# Side-chain chemistry at a nanobody interface with the molybdopterin synthase sulfur carrier subunit

A protein surface that mixes charged side chains with small nonpolar ones poses a double problem: a binder must cover the nonpolar groups while leaving every charge either water or a partner. The site considered here, formed by helical and loop residues of the bacterial molybdopterin synthase sulfur carrier subunit, is such a surface. All structures and binding effects below are model predictions, and experiments might show otherwise.

Target sequence: MGIKVLLFAGLRDAAGGDSIELQTAVATVAELRTALRVEFPELATQVFKVAVDHCYAADGQALATGCEIALIPPVSGG

Starting nanobody: EVQLVESGGGVVQPGGSLRLSCVASRITVSDNAMAWYRQTPGNQRDWLATIYKSGRLSYADSVKGRFTVSRDNAKNTVYLQMNSLRPEDTALYYCRDGDSDYWGQGTLVTVSS

Predicted structure:
């Protein structure tokens, strides 16, 4: 039922953990972004790219059952 | 200047029912993911339910089967029907436009004998 989403860097602090579980079924990356904003409002102000199975994914990309999802914050050069 | 106004909160006995309303202005509820949350003192807001643009519904496990989200596009209003209420459902309830960071003022629900 839930979809596990891996978090890195400042996203871990914002969400309070290394991963989160979405309760919403989503078919595309765009739907994933909406579900993240809704279910985890702490992430609504965060900037990140979505990686699916270790590859950056566009908003229209379909999500296969069992895929690995990660939220990758922008690289900081300091 | 998006405004979301919640209403329908009140005092109800355990096992009772309430329907909350969220009237929106400056946005169209059918064009946005609209969601309900609740908050108890000293805690973060907990997500409860979402109605998506498509009409698809999603619920947190804690309320699944007891709460139902719906909308009336003609009235630009989102509803949360709460059945089988329990004392732990006592909270301030908020609606939110999930595509932006706009929150309502909240409506208080107290479940007590």
């Amino acid at each position: 039922m839930g979809i596990k989403v891996l978090l890195f860097a400042g996203l871990r602090d914002a969400a309070g953990g290394d991963s989160i579980e979405l309760q919403t079924a989503v078919a595309t990356v765009a739907e994933l972004r909406t579900a993240l904003r809704v279910e985890f409002p702490e992430l609504a102000t965060q900037v990140f790219k979505v990686a699916v199975d270790h590859c950056y994914a566009a908003d229209g990309q379909a999500l296969a059952t069992g895929c690995e999802i990660a939220l990758i914050p922008p690289v900081s050069g300091g | 200047e998006v405004q979301l106004v919640e209403s329908g909160g009140g005092v109800v006995q355990p096992g009772g029912s309430l329907r909350l309303s969220c009237v929106a202005s400056r946005i169209t509820v059918s064009d946005n993911a609209m969601a309900w949350y609740r908050q108890t003192p000293g805690n973060q807001r907990d997500w409860l339910a979402t109605i998506y643009k498509s009409g698809r519904l999603s619920y947190a496990d804690s309320v699944k089967g007891r709460f139902t989200v719906s909308r009336d596009n003609a009235k630009n209003t989102v509803y949360l029907q709460m059945n089988s209420l329990r004392p732990e459902d006592t909270a301030l309830y908020y609606c939110r436009d999930g595509d932006s960071d706009y929150w309502g003022q909240g409506t208080l629900v107290t479940v007590s004998s």

Numbering runs sequentially along each chain and follows no antibody scheme. Each trial modifies the best design so far, called the incumbent. The starting nanobody has no reliably predicted position on the target.

## CDR2 and the neighbouring loops

Trial 1 introduces Y52L, K53E and D99Q, and the binder bearing them is predicted to stick to the target better than the starting design. A defined complex emerges, with Leu52 of CDR2 resting against target Thr24 and Glu31. Binder Glu53 only grazes target Thr34, and Gln99 of CDR3 brushes target Arg37. Leucine may suit the nonpolar portions of its two polar partners, but this trial cannot apportion credit. All three substitutions are carried forward.

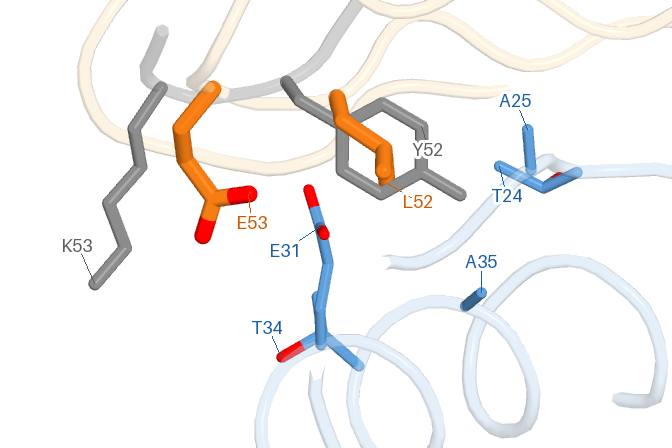
Y52L and K53E beside target Thr24, Glu31 and Thr34, with old side chains in gray, new ones in orange and target residues in blue. In every panel, a dashed line is a polar contact in that particular model; the text counts only contacts that most of the models share.

Carrying R56Y, D97N and G98N in trial 2, the binder is predicted to bind far worse than the incumbent. Beforehand, binder Arg56 forms a salt bridge with target Glu31, binder Asp97 skims target Val38, and binder Gly98 makes a backbone hydrogen bond to target Arg37. The variant cannot be placed reliably. Tyrosine lacks the charge for the bridge, and asparagine restricts the backbone more than glycine, so either could contribute.

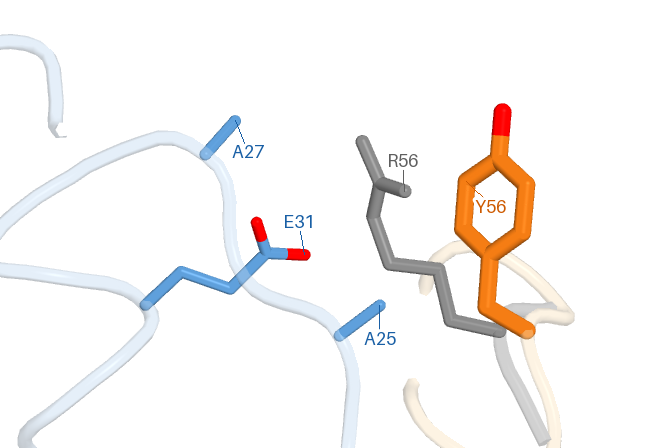
R56Y laid onto the earlier design's pose, with target Ala25, Ala27 and Glu31.

In trial 3, the A35K, R56F and Y59I variant's modelled binding greatly underperforms the incumbent's. Binder Ala35, in CDR1, ordinarily sits against target Val38, while binder Tyr59 just reaches target Gln23. No dependable complex remains, plausibly because lysine brings bulk and charge into a nonpolar contact while phenylalanine removes the salt bridge.

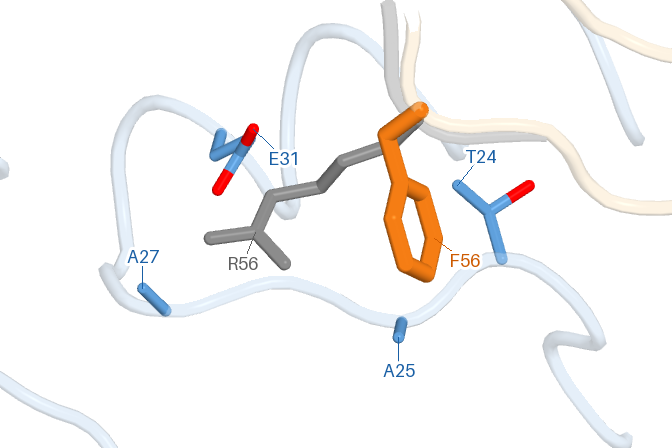
R56F superimposed on the earlier pose, near target Thr24, Ala25 and Glu31.

## Along the CDR2 hairpin

Trial 4 makes L52V, and the binder bearing it is expected to stick less well than the incumbent. The leucine lies against target Thr24 and Glu31, whereas the valine variant has no well-defined placement. Valine is also nonpolar, but it is shorter and branches nearer the backbone, which suggests that reach and shape matter here.

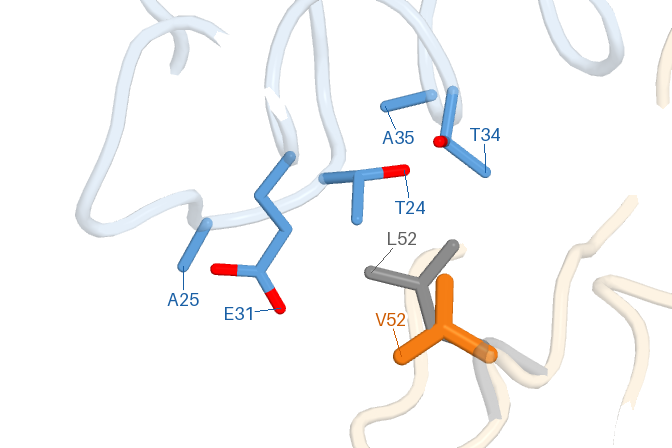
L52V laid onto the earlier pose, with target Thr24, Glu31 and Ala35.

Carrying Y59F in trial 5, the binder is computed to bind much like the incumbent, which is retained. Either ring makes only glancing contact with target Gln23, so the hydroxyl appears dispensable. Binder Tyr37, in the framework, gains packing against target Val38 without evident benefit.

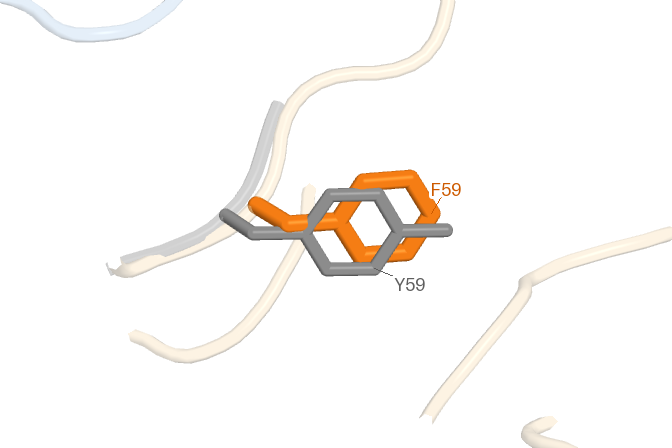
Y59F, with no target residue close enough to be drawn.

In trial 6, the L57T variant's predicted binding parallels the incumbent's. Neither residue keeps a consistent contact with the target, which may explain the tolerance. Packing is lost between binder Leu52 and target Glu31, and between binder Ser58 and target Gln23, at no apparent cost. The leucine stays.

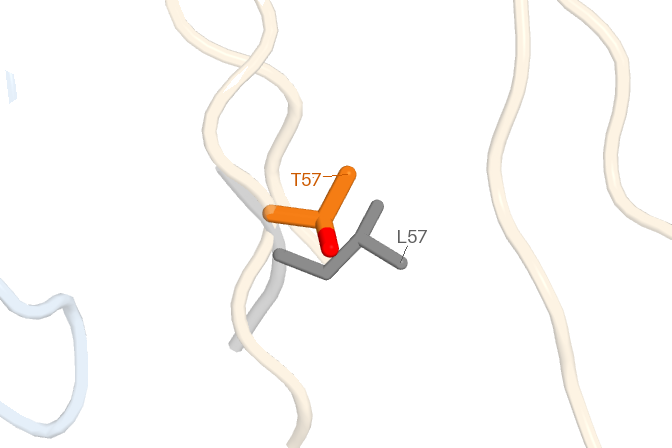
L57T, with no target residue within drawing range.

Trial 7 makes the reversion E53K, and the binder is predicted to stick far worse than the incumbent. The glutamate's light touch on target Thr34 gives way to an uncertain placement of the whole nanobody. This isolates one substitution from trial 1 and shows that it matters in the incumbent, although so slight a contact does not explain why. A longer-range effect of reversing the charge is one possibility.

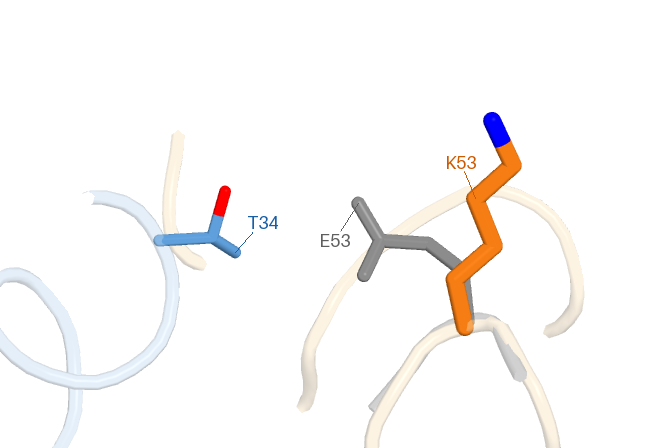
E53K superimposed on the earlier pose, beside target Thr34.

Carrying L52Y and D97G in trial 8, the binder is expected to bind worse than the incumbent. The leucine's packing against target Thr24 and Glu31 and the aspartate's marginal contact with target Val38 are replaced by no clear arrangement. Tyrosine may be too large where valine seems too short, but glycine could also loosen CDR3.

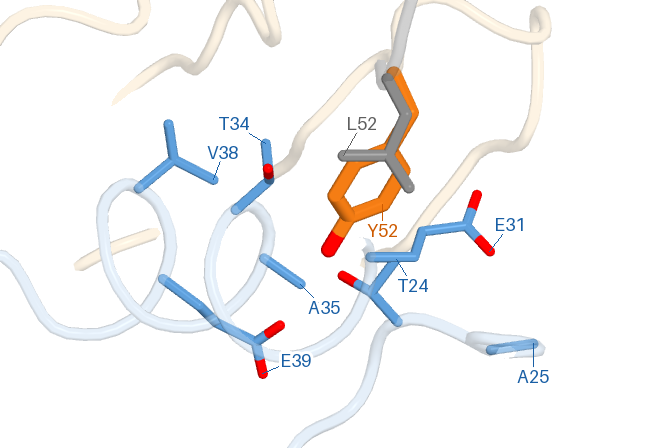
L52Y laid onto the earlier pose, among target Thr24, Glu31, Ala35 and Val38.

## The nonpolar patch at target Val38 and Pro41

In trial 9, the T50S and R96W variant's predicted binding outperforms the incumbent's. Binder Arg96 scarcely reaches target Pro41, but Trp96 lies against both that proline and target Ala44. Binder Gln99 also settles against target Arg37. Meanwhile, the change from threonine to serine reduces packing with target Val38 to a light touch. A broad aromatic ring is a good partner for proline and offers a plausible explanation, although neither substitution is tested alone. Both are carried forward.

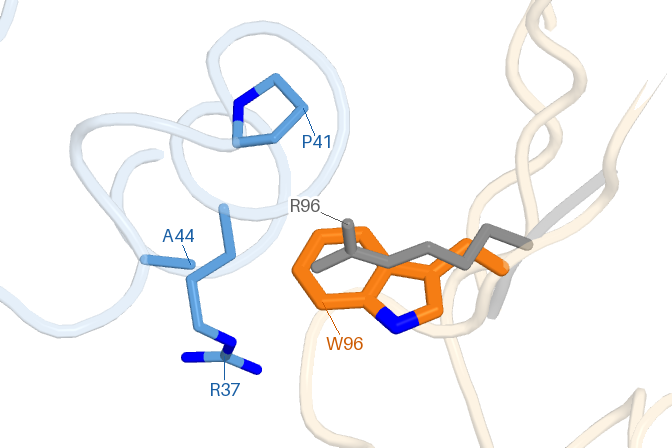
R96W with target Arg37, Pro41 and Ala44.

Trial 10 makes S50F, and the binder bearing it is modelled as sticking far worse than the new incumbent. Serine only skims target Val38, yet the larger phenylalanine yields no credible complex. The position probably has too little room for a ring, even beside a nonpolar partner.

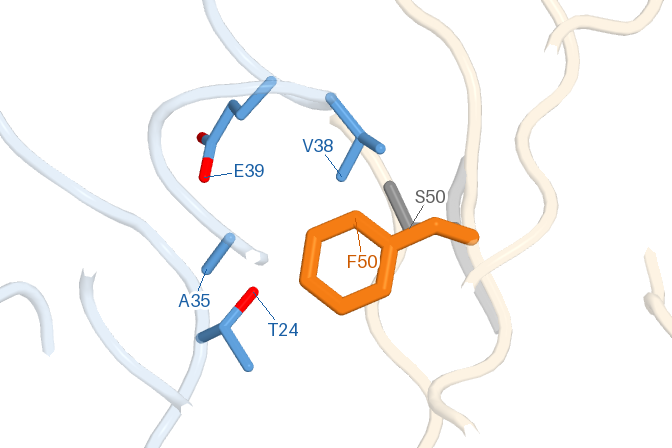
S50F with target Thr24, Ala35, Val38 and Glu39.

## Around target Glu31 and the adjoining loop

In trial 11, the R56H variant's computed binding underperforms the incumbent's. The complex remains defined, but the salt bridge to target Glu31 is exchanged for a hydrogen bond to the backbone of target Ala25. Histidine, shorter and mostly neutral, apparently cannot replace arginine's charge pairing.

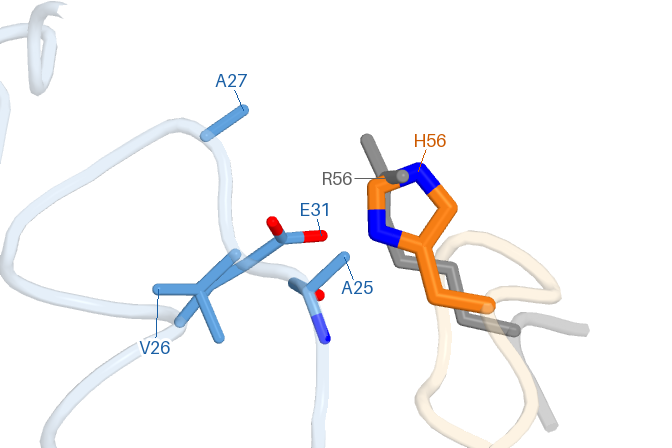
R56H with target Ala25, Val26, Ala27 and Glu31.

Carrying R56H and S58E in trial 12, the binder is predicted to bind far worse than the incumbent. Binder Ser58 normally nestles against target Thr24 and hydrogen-bonds to it, whereas this variant has no settled orientation. The loss exceeds that from R56H alone, implicating the new glutamate, perhaps through crowding or repulsion from target Glu39.

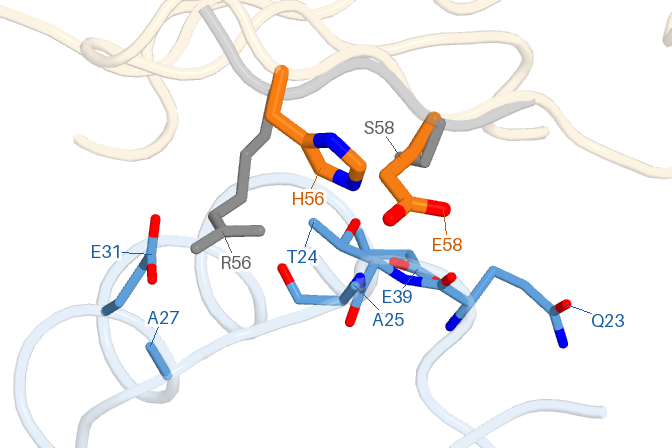
S58E and R56H laid onto the earlier pose, with target Thr24, Glu31 and Glu39.

Trial 13 pairs A35S with S54N, and the binder is expected to stick far worse than the incumbent. Before the change, binder Ala35 meets target Val38 and binder Ser54 hydrogen-bonds to target Glu31. Afterwards, no contacts can be assigned with confidence. A hydroxyl may be unwelcome beside the valine, or asparagine may be too long to preserve the hydrogen bond.

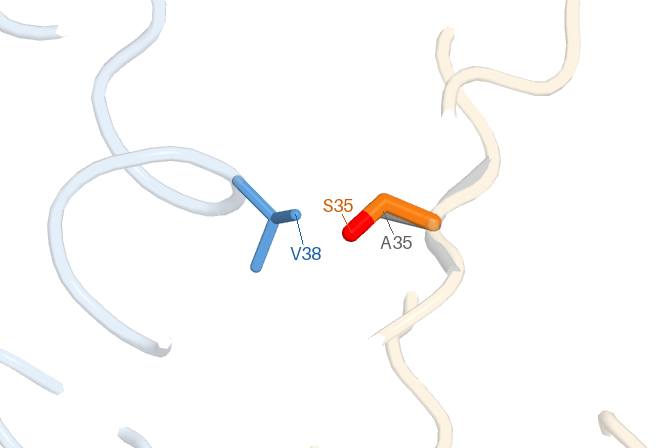
A35S superimposed on the earlier pose, beside target Val38.

Carrying S50L, E53R and R56H in trial 14, the binder is computed to bind far worse than the incumbent. Light contacts with target Val38 and Thr34, and the bridge to target Glu31, give way to an unresolved complex. The result fits earlier trials that disfavor bulk at binder position 50, positive charge at 53 and histidine at 56, although their shares are unknown.

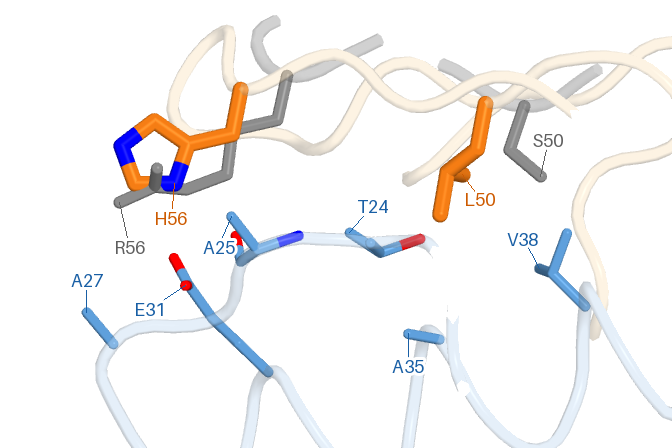
S50L and R56H with target Thr24, Ala25, Glu31 and Val38.

In trial 15, the S58Y and D101S variant's predicted binding falls far below the incumbent's. Binder Ser58 engages target Thr24, whereas binder Asp101 has no lasting target contact, and the variant lacks a trustworthy placement. Crowding of the target loop by tyrosine is plausible, though an effect of D101S on the shape of CDR3 cannot be excluded.

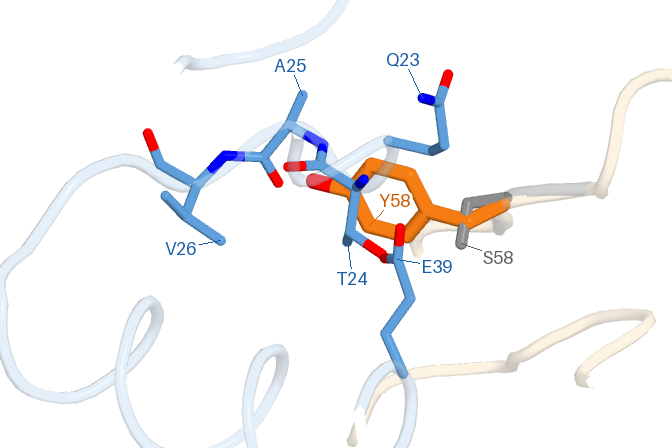
S58Y laid onto the earlier pose, with target Gln23, Thr24, Ala25 and Glu39.

Trial 16 makes S58G, and the binder bearing it is predicted to stick far better than the incumbent. Glycine gives up the serine's hydrogen bond and only brushes target Gln23 and Thr24. However, binder Ser50 now packs against target Thr24 and hydrogen-bonds to it, and binder Arg56 gains packing with target Ala25, while binder Trp96 loses its packing with target Ala44. Removing the side chain seems to let CDR2 seat more closely against the target loop, consistent with the poor showing of the variants with glutamate or tyrosine here. The substitution is kept.

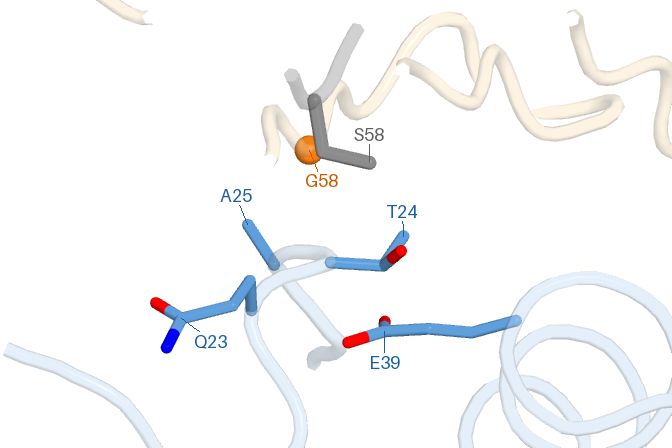
S58G with target Gln23, Thr24, Ala25 and Glu39.

## The assembled interface

The best design overall carries T50S, Y52L, K53E, S58G, R96W and D99Q. Its interface is modelled with confidence, and it is predicted to bind far better than the starting nanobody.

Final sequence: EVQLVESGGGVVQPGGSLRLSCVASRITVSDNAMAWYRQTPGNQRDWLASILESGRLGYADSVKGRFTVSRDNAKNTVYLQMNSLRPEDTALYYCWDGQSDYWGQGTLVTVSS

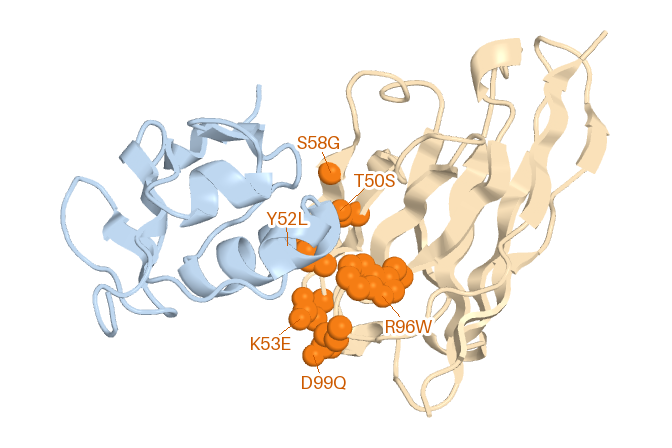
The whole final complex, with the target in pale blue, the binder in pale orange and side chains that differ from the start as orange spheres.

Around target Glu31, the predictions favor a salt bridge from binder Arg56, a hydrogen bond from binder Ser54 and a medium-sized nonpolar side chain at binder position 52, where leucine also covers target Thr24 and Ala35. Beside the target loop they favor small residues, serine at binder position 50 and glycine at 58. In this arrangement, binder Leu57 forms a backbone-to-backbone hydrogen bond with target Ala25.

Target Val38 is met by the small nonpolar side chains of binder Ala33 and Ala35, and its backbone hydrogen-bonds to binder Tyr37. That tyrosine and binder Trp96 supply aromatic surfaces for target Pro41. Framework Trp47 rests against target Gln23 and Glu39, and binder Gly98 retains its backbone hydrogen bond to target Arg37.

The predictions prefer glutamate to a positive residue at binder position 53 and tolerate the modest substitutions tried at 57 and 59. They disfavor bulk at 50 or 58, shortening the leucine at 52 and replacing the arginine at 56. Less certainly, because those substitutions come only in combination, they also disfavor polar or charged side chains at binder position 35.